Biochemist: The target is small ribosomal subunit protein bS16 from an Eisenbacteria bacterium: MATMIRMQRAGARNHPAYRIVVTHSRSPRDGRFIEKVGYYNPTQTPIMLQIDEERVEYWLSQGAKCSESVATLYKRQRAGKVAELTGRPKFKERKAAKKAAAKAGGGEE

The starting antibody Fv, numbered sequentially along each chain, is: VH: EVQLVESGGGLVQPGGSLRLSCAASGLTFDDYGMSWVRQAPGKGLEWVSVFRPGGKSKNADSVKGRFTISRDNSKNTLYLQMNSLRAEDTAVYYCARTGSEDDMDVWGQGTTVTVSS VL: DIQMTQSPSSLSASVGDRVTITCRASQSISDSLNWYQQKPGKAPKLLIYAINNLESGVPSRFSGSGSGTDFTLTISSLQPEDFAIYYCQEYSFNSGLWTFGPGTKVDIK

Here is the predicted structure of the unmutated complex.
Amino acid sequence: MATMIRMQRAGARNHPAYRIVVTHSRSPRDGRFIEKVGYYNPTQTPIMLQIDEERVEYWLSQGAKCSESVATLYKRQRAGKVAELTGRPKFKERKAAKKAAAKAGGGEE
Amino acid sequence: EVQLVESGGGLVQPGGSLRLSCAASGLTFDDYGMSWVRQAPGKGLEWVSVFRPGGKSKNADSVKGRFTISRDNSKNTLYLQMNSLRAEDTAVYYCARTGSEDDMDVWGQGTTVTVSS
Amino acid sequence: DIQMTQSPSSLSASVGDRVTITCRASQSISDSLNWYQQKPGKAPKLLIYAINNLESGVPSRFSGSGSGTDFTLTISSLQPEDFAIYYCQEYSFNSGLWTFGPGTKVDIK
């Protein structure tokens, strides 16, 4: 049985939020899921991340595979480094962020 | 169609014990979490306990150490063993299926527990 | 621990009125925020799951909205059969706990 732990887009347009869900690997990304095991909202301050580690470990023990993005978030939560998810950007300088805000250069979430 | 039927309620003295049952039909316990939710007379809903796939359980702090949730897959039945009962445990006890959205989408009709001298 | 409040605690309204019930969490929660209706002498019934999704068989006059800490249930045109107590409920992935709000009683004038 092929199961995956992946992110599912939730939230309103321009307010991206993500469910962390267990699905069958053949299921559509936005389709039905077996269990919701977490929630991630990068647009909140502070960033909202909740992952039920007990449930994730159960599904991993049953052979589920994590997507790369879920694995990254899970690692950060386990290490107590959720604050680093604020996108502490590798700015070369903080000045670049002010200038980039005027141009909607692709980056959709 | 999923149906849940609770039983085992009754009158019991403080310090006593009681075991509630929830018989399920139309579902396989392996696929769903199952919860107990109670409602004291004239009061709101209070979550009590959950049994999840994989044999994991959790209790509300108000009943921790006194109540034990379990299931018998051969009988498709969920149990709540209630020990050291107190007057504040007096309530209607509902069995509910816990869905994938962490909602409770199927409910039984409830069984009444009265803890009184 | 998450505490949930609801306002108002009770209200009276006429048939055809628009009714809004508010649910507030003590801190930001995930999208696992659900609404239930309970009529006298009956078990609760799921109305809305995951903030704004109508359960099958629930009339379209019911709707949900909100995010973060503030959530609403709206009945666009109150009907006589909507006399009930309405509860919100959240689930926290970090604690594994379900929390119900205290309820809002809706009476028909």

Structural biologist: All the structures and binding outcomes here are computed predictions, not measurements.

Biochemist: Is heavy-chain S100G, in CDR-H3, predicted to undermine what the starting design does well?

Structural biologist: Yes, it undermines predicted binding, so the start remains the incumbent. The serine rests against target F33, whereas glycine only grazes target F33 and K36. Removing the side chain probably costs useful contact and may also loosen the loop.

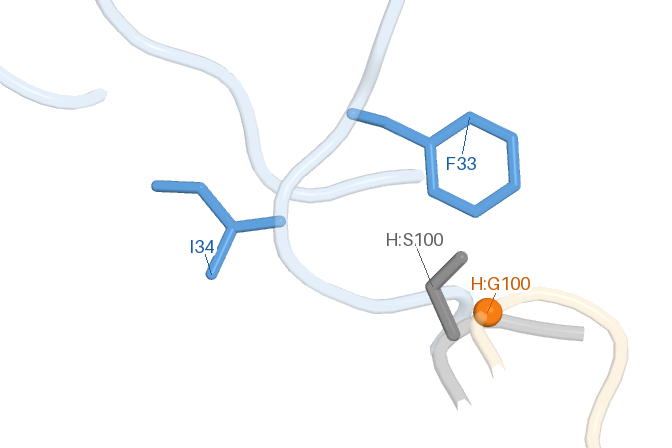
Heavy-chain S100G beside target F33 and I34, with the old side chain gray, the new one orange and target residues blue. Only one of the repeated predictions is pictured each time, with dashes for its possible hydrogen bonds; the description keeps to bonds found in a majority of the models.

Biochemist: Is the heavy-chain S100Q candidate expected to be a poorer binder than the incumbent?

Structural biologist: No, it is a better binder in the prediction, and becomes the incumbent. Glutamine keeps the contact with target F33 and adds a hydrogen bond to that residue's backbone. Its longer reach and amide tip seem to outweigh the loss of heavy-chain E101's contact with the same phenylalanine.

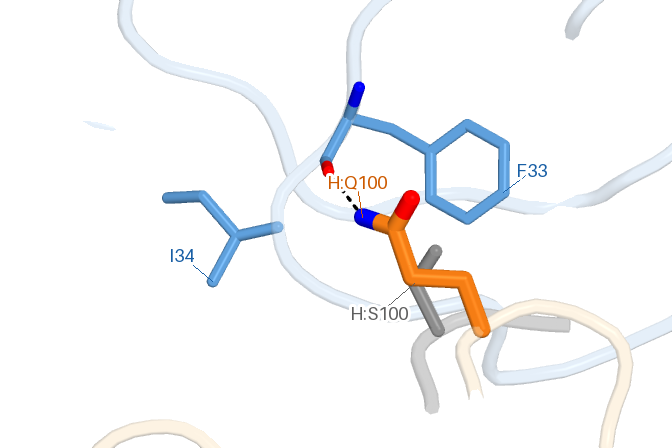
Heavy-chain S100Q with target F33 and I34.

Biochemist: For light-chain F93L, in CDR-L3, is predicted binding stronger or weaker?

Structural biologist: Much weaker. The phenylalanine lies across target strand residues K36 to Y39, touches target Q50, I51 and D52, and makes a backbone hydrogen bond to Q50. Leucine loses that bond and the I51 and D52 contacts. Light-chain S30 gains a hydrogen bond to target K36, but heavy-chain E101 loses its salt bridge there, and light-chain S28 its hydrogen bond to target Q44. A branched hydrophobic group apparently cannot stand in for the broad, flat ring.

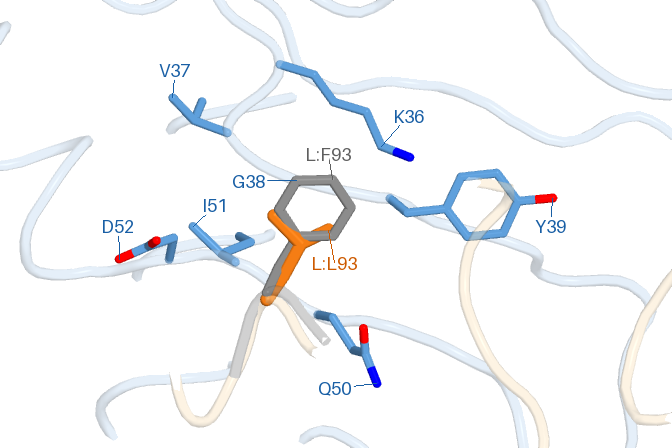
Light-chain F93L with target K36 to Y39 and Q50 to D52.

Biochemist: Does computed binding rise after light-chain D31Y, in CDR-L1?

Structural biologist: No, it falls steeply. The aspartate forms salt bridges with target R19 and K36 and sits against target Y39. With tyrosine, the binder has no reliable placement, so I can't describe new contacts. A bulky neutral ring would be a poor substitute for a compact carboxylate between positive charges.

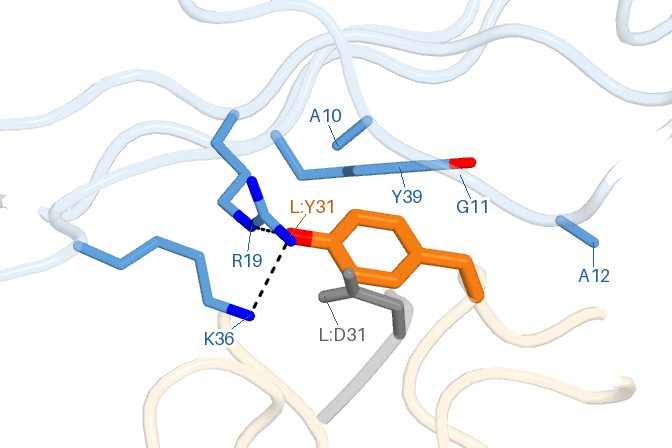
Light-chain D31Y with nearby target residues, including R19, K36 and Y39.

Biochemist: What is the predicted verdict on light-chain S92N, in CDR-L3: tighter, looser or the same?

Structural biologist: Tighter, and it joins heavy-chain S100Q in the incumbent. Serine and asparagine both just brush target Q50. The gain appears at light-chain N94, which now hydrogen-bonds to target Q77 and the backbone of target I51. I infer that the replacement helps shape the loop so that this neighbor can reach its partners.

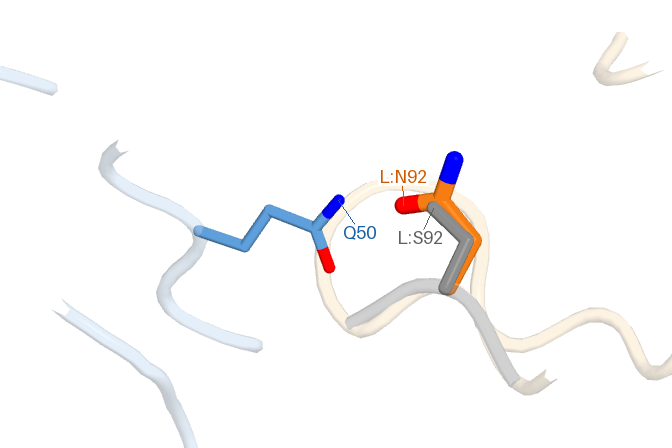
Light-chain S92N near target Q50.

Biochemist: Should light-chain N53T, in CDR-L2, be considered a predicted downgrade?

Structural biologist: Yes, a downgrade. Neither residue makes lasting contact with the target. Heavy-chain Q100 stops resting against target F33, which may contribute, but the contacts don't show how a change in CDR-L2 would cause that.

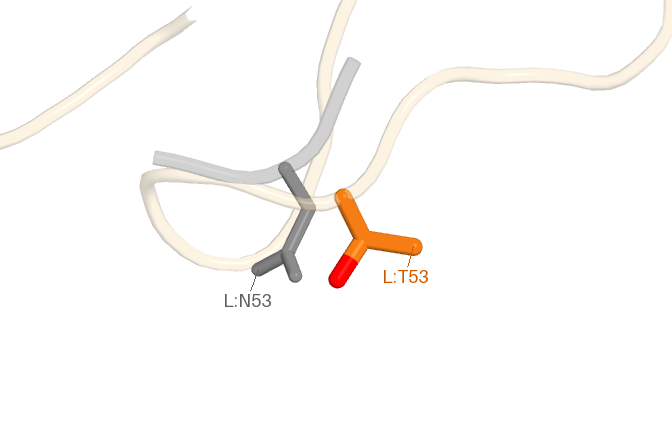
Light-chain N53T, with no target residue close enough to be drawn.

Biochemist: Does heavy-chain T98V, in CDR-H3, undermine the incumbent's modelled binding?

Structural biologist: Yes, it does. Valine is close to threonine in shape but lacks the hydroxyl. Neither engages the target consistently, so the contacts leave the loss unexplained. The hydroxyl might support the loop, though that is a guess.

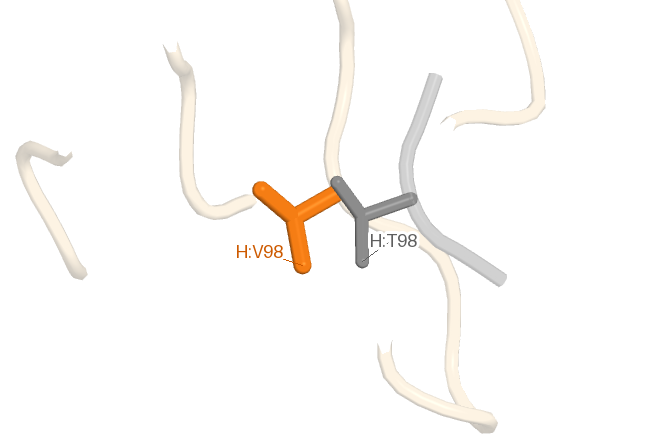
Heavy-chain T98V, with no target residue near enough to show.

Biochemist: Is the light-chain D31R candidate predicted to bind more poorly?

Structural biologist: Yes, far more poorly, and its position on the target is uncertain. The replacement removes the carboxylate that pairs with target R19 and K36 and puts a long, positive side chain in its place. Repulsion probably compounds the loss of the salt bridges.

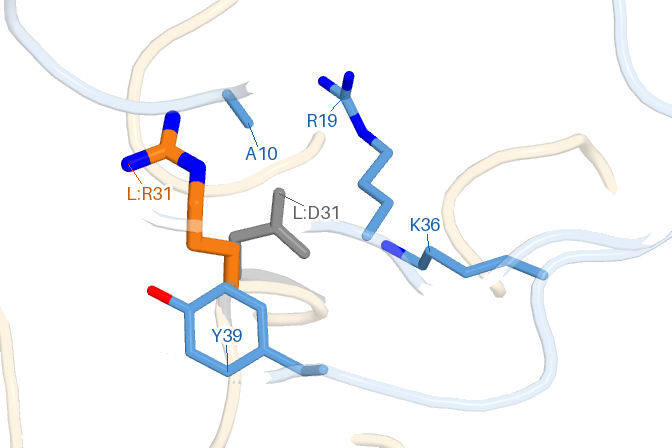
Light-chain D31R with target A10, R19, K36 and Y39.

Biochemist: Which word fits the expected binding of light-chain F93Y, stronger or weaker?

Structural biologist: Neither; it is about equal, and the incumbent keeps phenylalanine. Tyrosine gives up the contacts with target Y39 and I51, but still covers target K36, V37, G38, Q50 and D52 and keeps the backbone hydrogen bond to Q50. Set beside leucine, this suggests that the aromatic ring matters, while a hydroxyl is tolerated without net benefit.

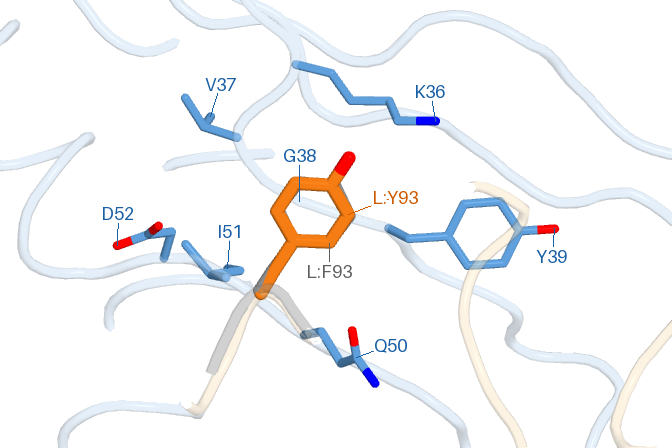
Light-chain F93Y with target K36 to Y39 and Q50 to D52.

Biochemist: Does predicted binding go up with heavy-chain D102G, in CDR-H3?

Structural biologist: No, it goes down. The aspartate has only a glancing contact with target K36, and glycine has no persistent one. Elsewhere, heavy-chain R52 gains a salt bridge with target D52, heavy-chain K56 meets target E54, and heavy-chain Q100 meets target I34. Those gains don't account for a decline. Perhaps losing negative charge near the lysine, or making the loop more flexible, costs more than they return.

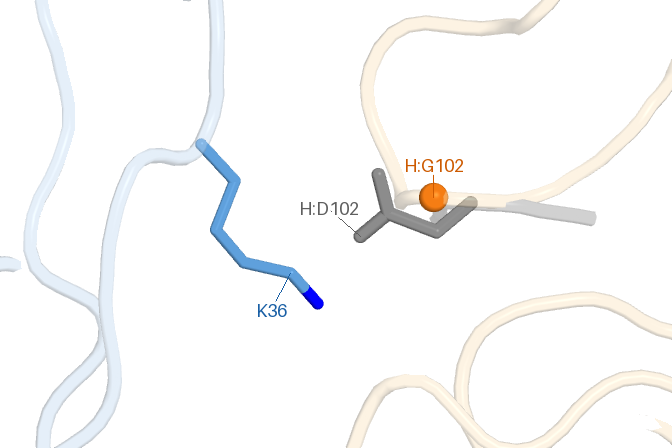
Heavy-chain D102G near target K36.

Biochemist: And heavy-chain R52S, in CDR-H2: tighter, looser or the same in the prediction?

Structural biologist: Much looser. The arginine lies against target R55 despite their like charges. Serine hardly reaches it, and light-chain S28 also loses its hydrogen bond to target Q44. Arginines can stack through their flat ends, so the contact may be worth more than the repulsion costs. Nearby acidic residues could help too: in the starting design, this arginine pairs with target E35.

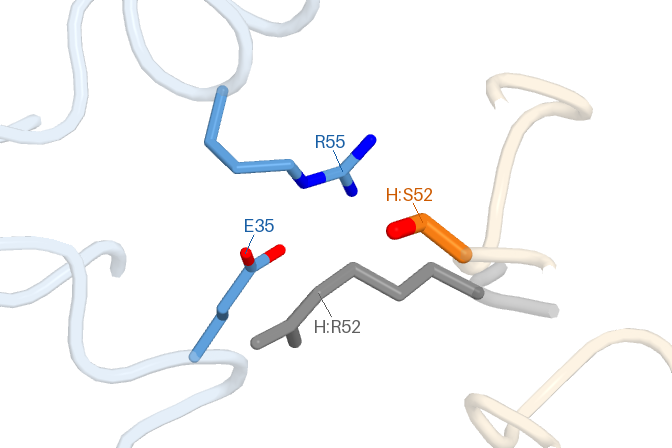
Heavy-chain R52S with target E35 and R55.

Biochemist: Would light-chain D31T count as a downgrade in computed binding?

Structural biologist: Yes, a large one, with no dependable arrangement of the complex. Threonine is small and polar, but cannot replace the salt bridges to target R19 and K36. Bulk alone is therefore unlikely to explain the tyrosine and arginine results. What all three lack is the negative charge.

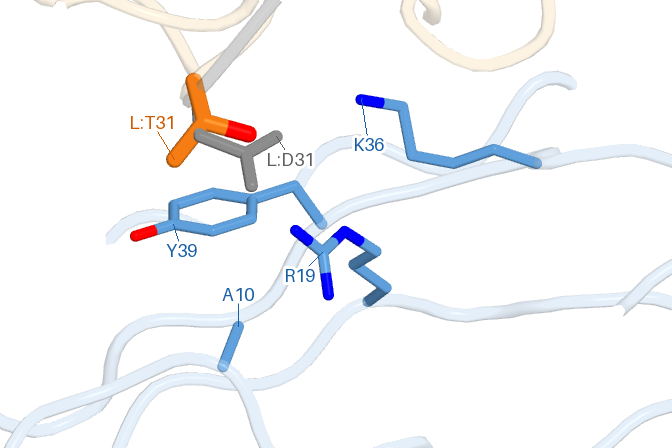
Light-chain D31T with target A10, R19, K36 and Y39.

Biochemist: Is light-chain F93K expected to undermine the incumbent's hold on the target?

Structural biologist: Yes, the prediction is far worse. Lysine retains the backbone hydrogen bond to target Q50 and much of the ring's footprint, but loses target Y39 and I51 and brings a positive charge close to target K36. Light-chain N94 also loses its hydrogen bond to target Q77. Tyrosine gives up the same Y39 and I51 contacts at no evident cost, so the missing ring and added charge are likelier causes.

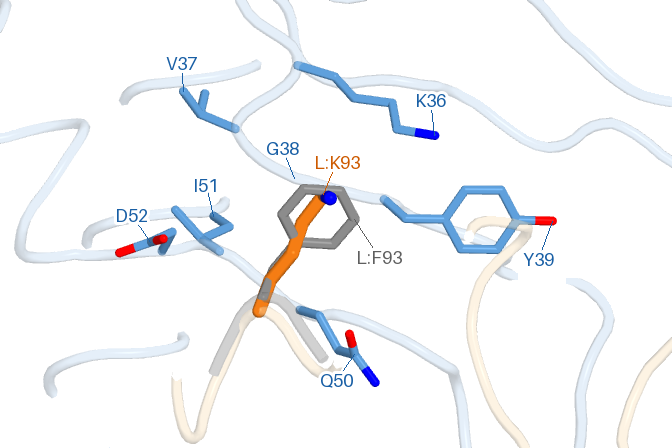
Light-chain F93K with target K36 to Y39 and Q50 to D52.

Biochemist: Does light-chain N92I make a poorer predicted binder?

Structural biologist: Yes, a much poorer one. Isoleucine skims target Q50 just as asparagine does, but light-chain N94 loses its hydrogen bonds to target Q77 and the I51 backbone. Heavy-chain K56 gains contact with target E54, evidently without compensating. The bonds that arrive with asparagine leave with it, supporting an indirect role in loop shape that a branched, nonpolar residue seems unable to fill.

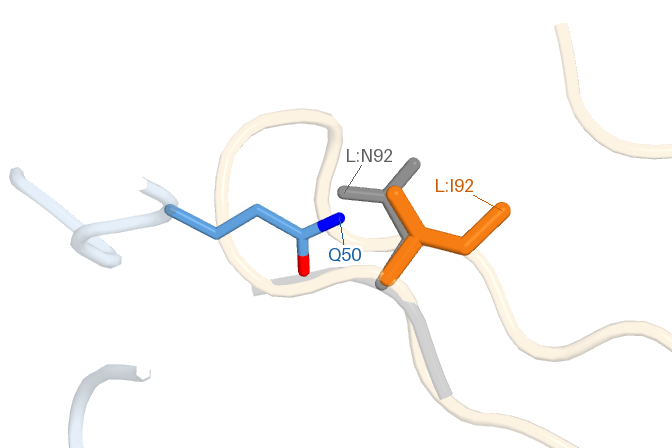
Light-chain N92I near target Q50.

Biochemist: Stronger or weaker predicted binding for light-chain S30E, in CDR-L1?

Structural biologist: Weaker by a wide margin. The serine nestles against target Y39, while the glutamate candidate cannot be placed with confidence. Its longer, charged side chain may not fit here. The apparent need for an acid at light-chain position 31 does not extend to its neighbor.

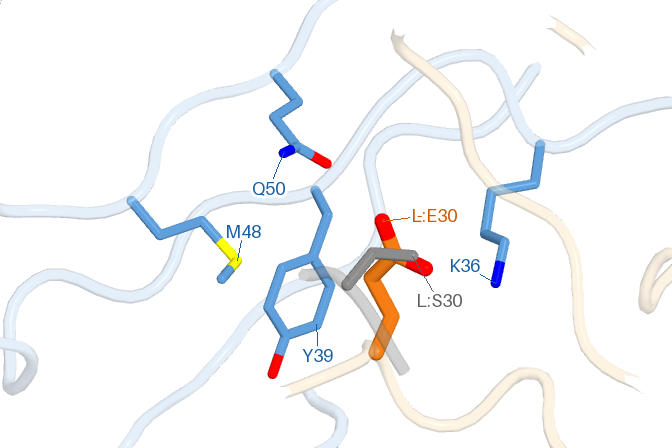
Light-chain S30E with target K36, Y39, M48 and Q50.

Biochemist: Does modelled binding rise with light-chain S30T?

Structural biologist: No, it falls, though less than with glutamate. Threonine keeps the contact with target Y39 and adds one with target Q50. However, light-chain S28 loses its hydrogen bond to target Q44, and light-chain N94 its bond to the backbone of target I51. Even an extra methyl group may nudge the loops out of position, which suggests that space is limited.

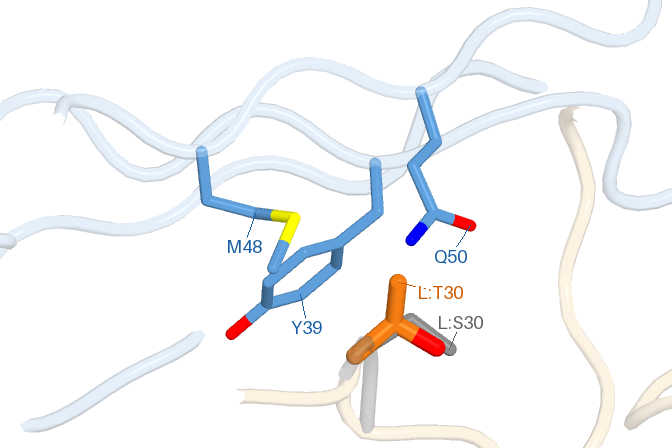
Light-chain S30T with target Y39, M48 and Q50.

Biochemist: With light-chain N92 now in place, is light-chain D31Y predicted to be tighter, looser or the same?

Structural biologist: Far looser, as before, and again the binder has no trustworthy placement. The change in CDR-L3 apparently cannot make up for removing the aspartate that bridges target R19 and K36.

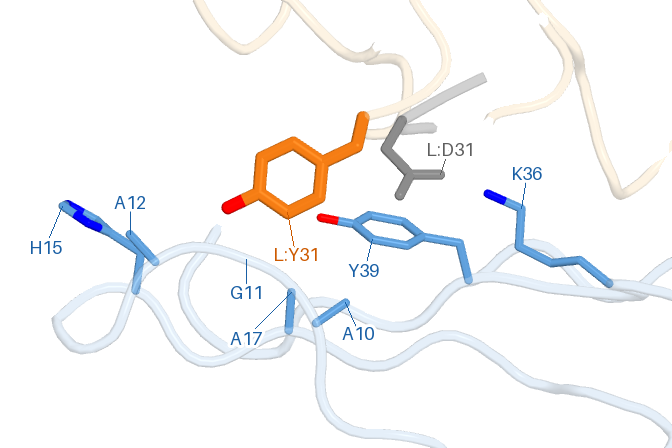
Light-chain D31Y with nearby target residues, including A10, K36 and Y39.

Biochemist: Which design comes out best overall?

Structural biologist: The one carrying heavy-chain S100Q and light-chain S92N. It is predicted to bind far better than the start, with moderate confidence in the interface. Its sequence is: VH: EVQLVESGGGLVQPGGSLRLSCAASGLTFDDYGMSWVRQAPGKGLEWVSVFRPGGKSKNADSVKGRFTISRDNSKNTLYLQMNSLRAEDTAVYYCARTGQEDDMDVWGQGTTVTVSS VL: DIQMTQSPSSLSASVGDRVTITCRASQSISDSLNWYQQKPGKAPKLLIYAINNLESGVPSRFSGSGSGTDFTLTISSLQPEDFAIYYCQEYNFNSGLWTFGPGTKVDIK

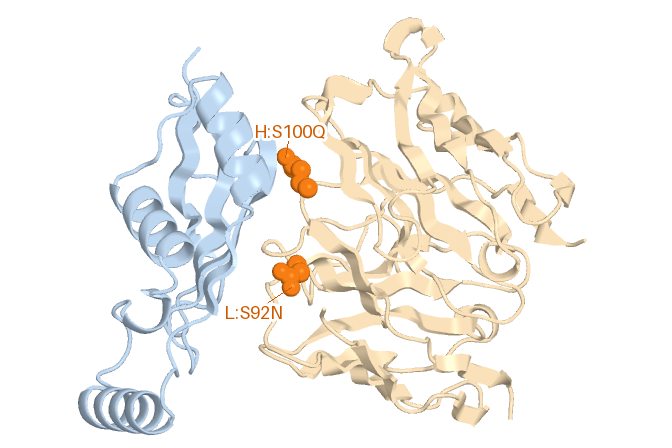
The whole final complex, with the target pale blue, the binder pale orange and side chains that differ from the start as orange spheres.

Biochemist: So what does this target want from a binder?

Structural biologist: The predictions favor an aspartate at light-chain 31, pairing with target R19 and K36, and an aromatic ring at light-chain 93, either phenylalanine or tyrosine, lying over the target's K36 strand and Q50. They favor a small serine at light-chain 30 against target Y39, and asparagine at light-chain 92, which seems to position light-chain N94 for hydrogen bonding. Heavy-chain 100 does best with a glutamine reaching the backbone of target F33, and heavy-chain 52 with arginine alongside target R55.

Heavy-chain E101 and K58 also form modelled salt bridges, with target K36 and E54 respectively, although no candidate tests them directly.

The predictions argue against removing negative charge or adding positive charge near target K36, giving up the ring at light-chain 93, enlarging light-chain 30, shortening heavy-chain 52 to serine, or placing isoleucine at light-chain 92. They also disfavor glycine at heavy-chain 100 or 102. Even heavy-chain T98 and light-chain N53, which make no lasting target contact, fare better than the replacements tried, so a residue away from the interface should not be assumed free to change.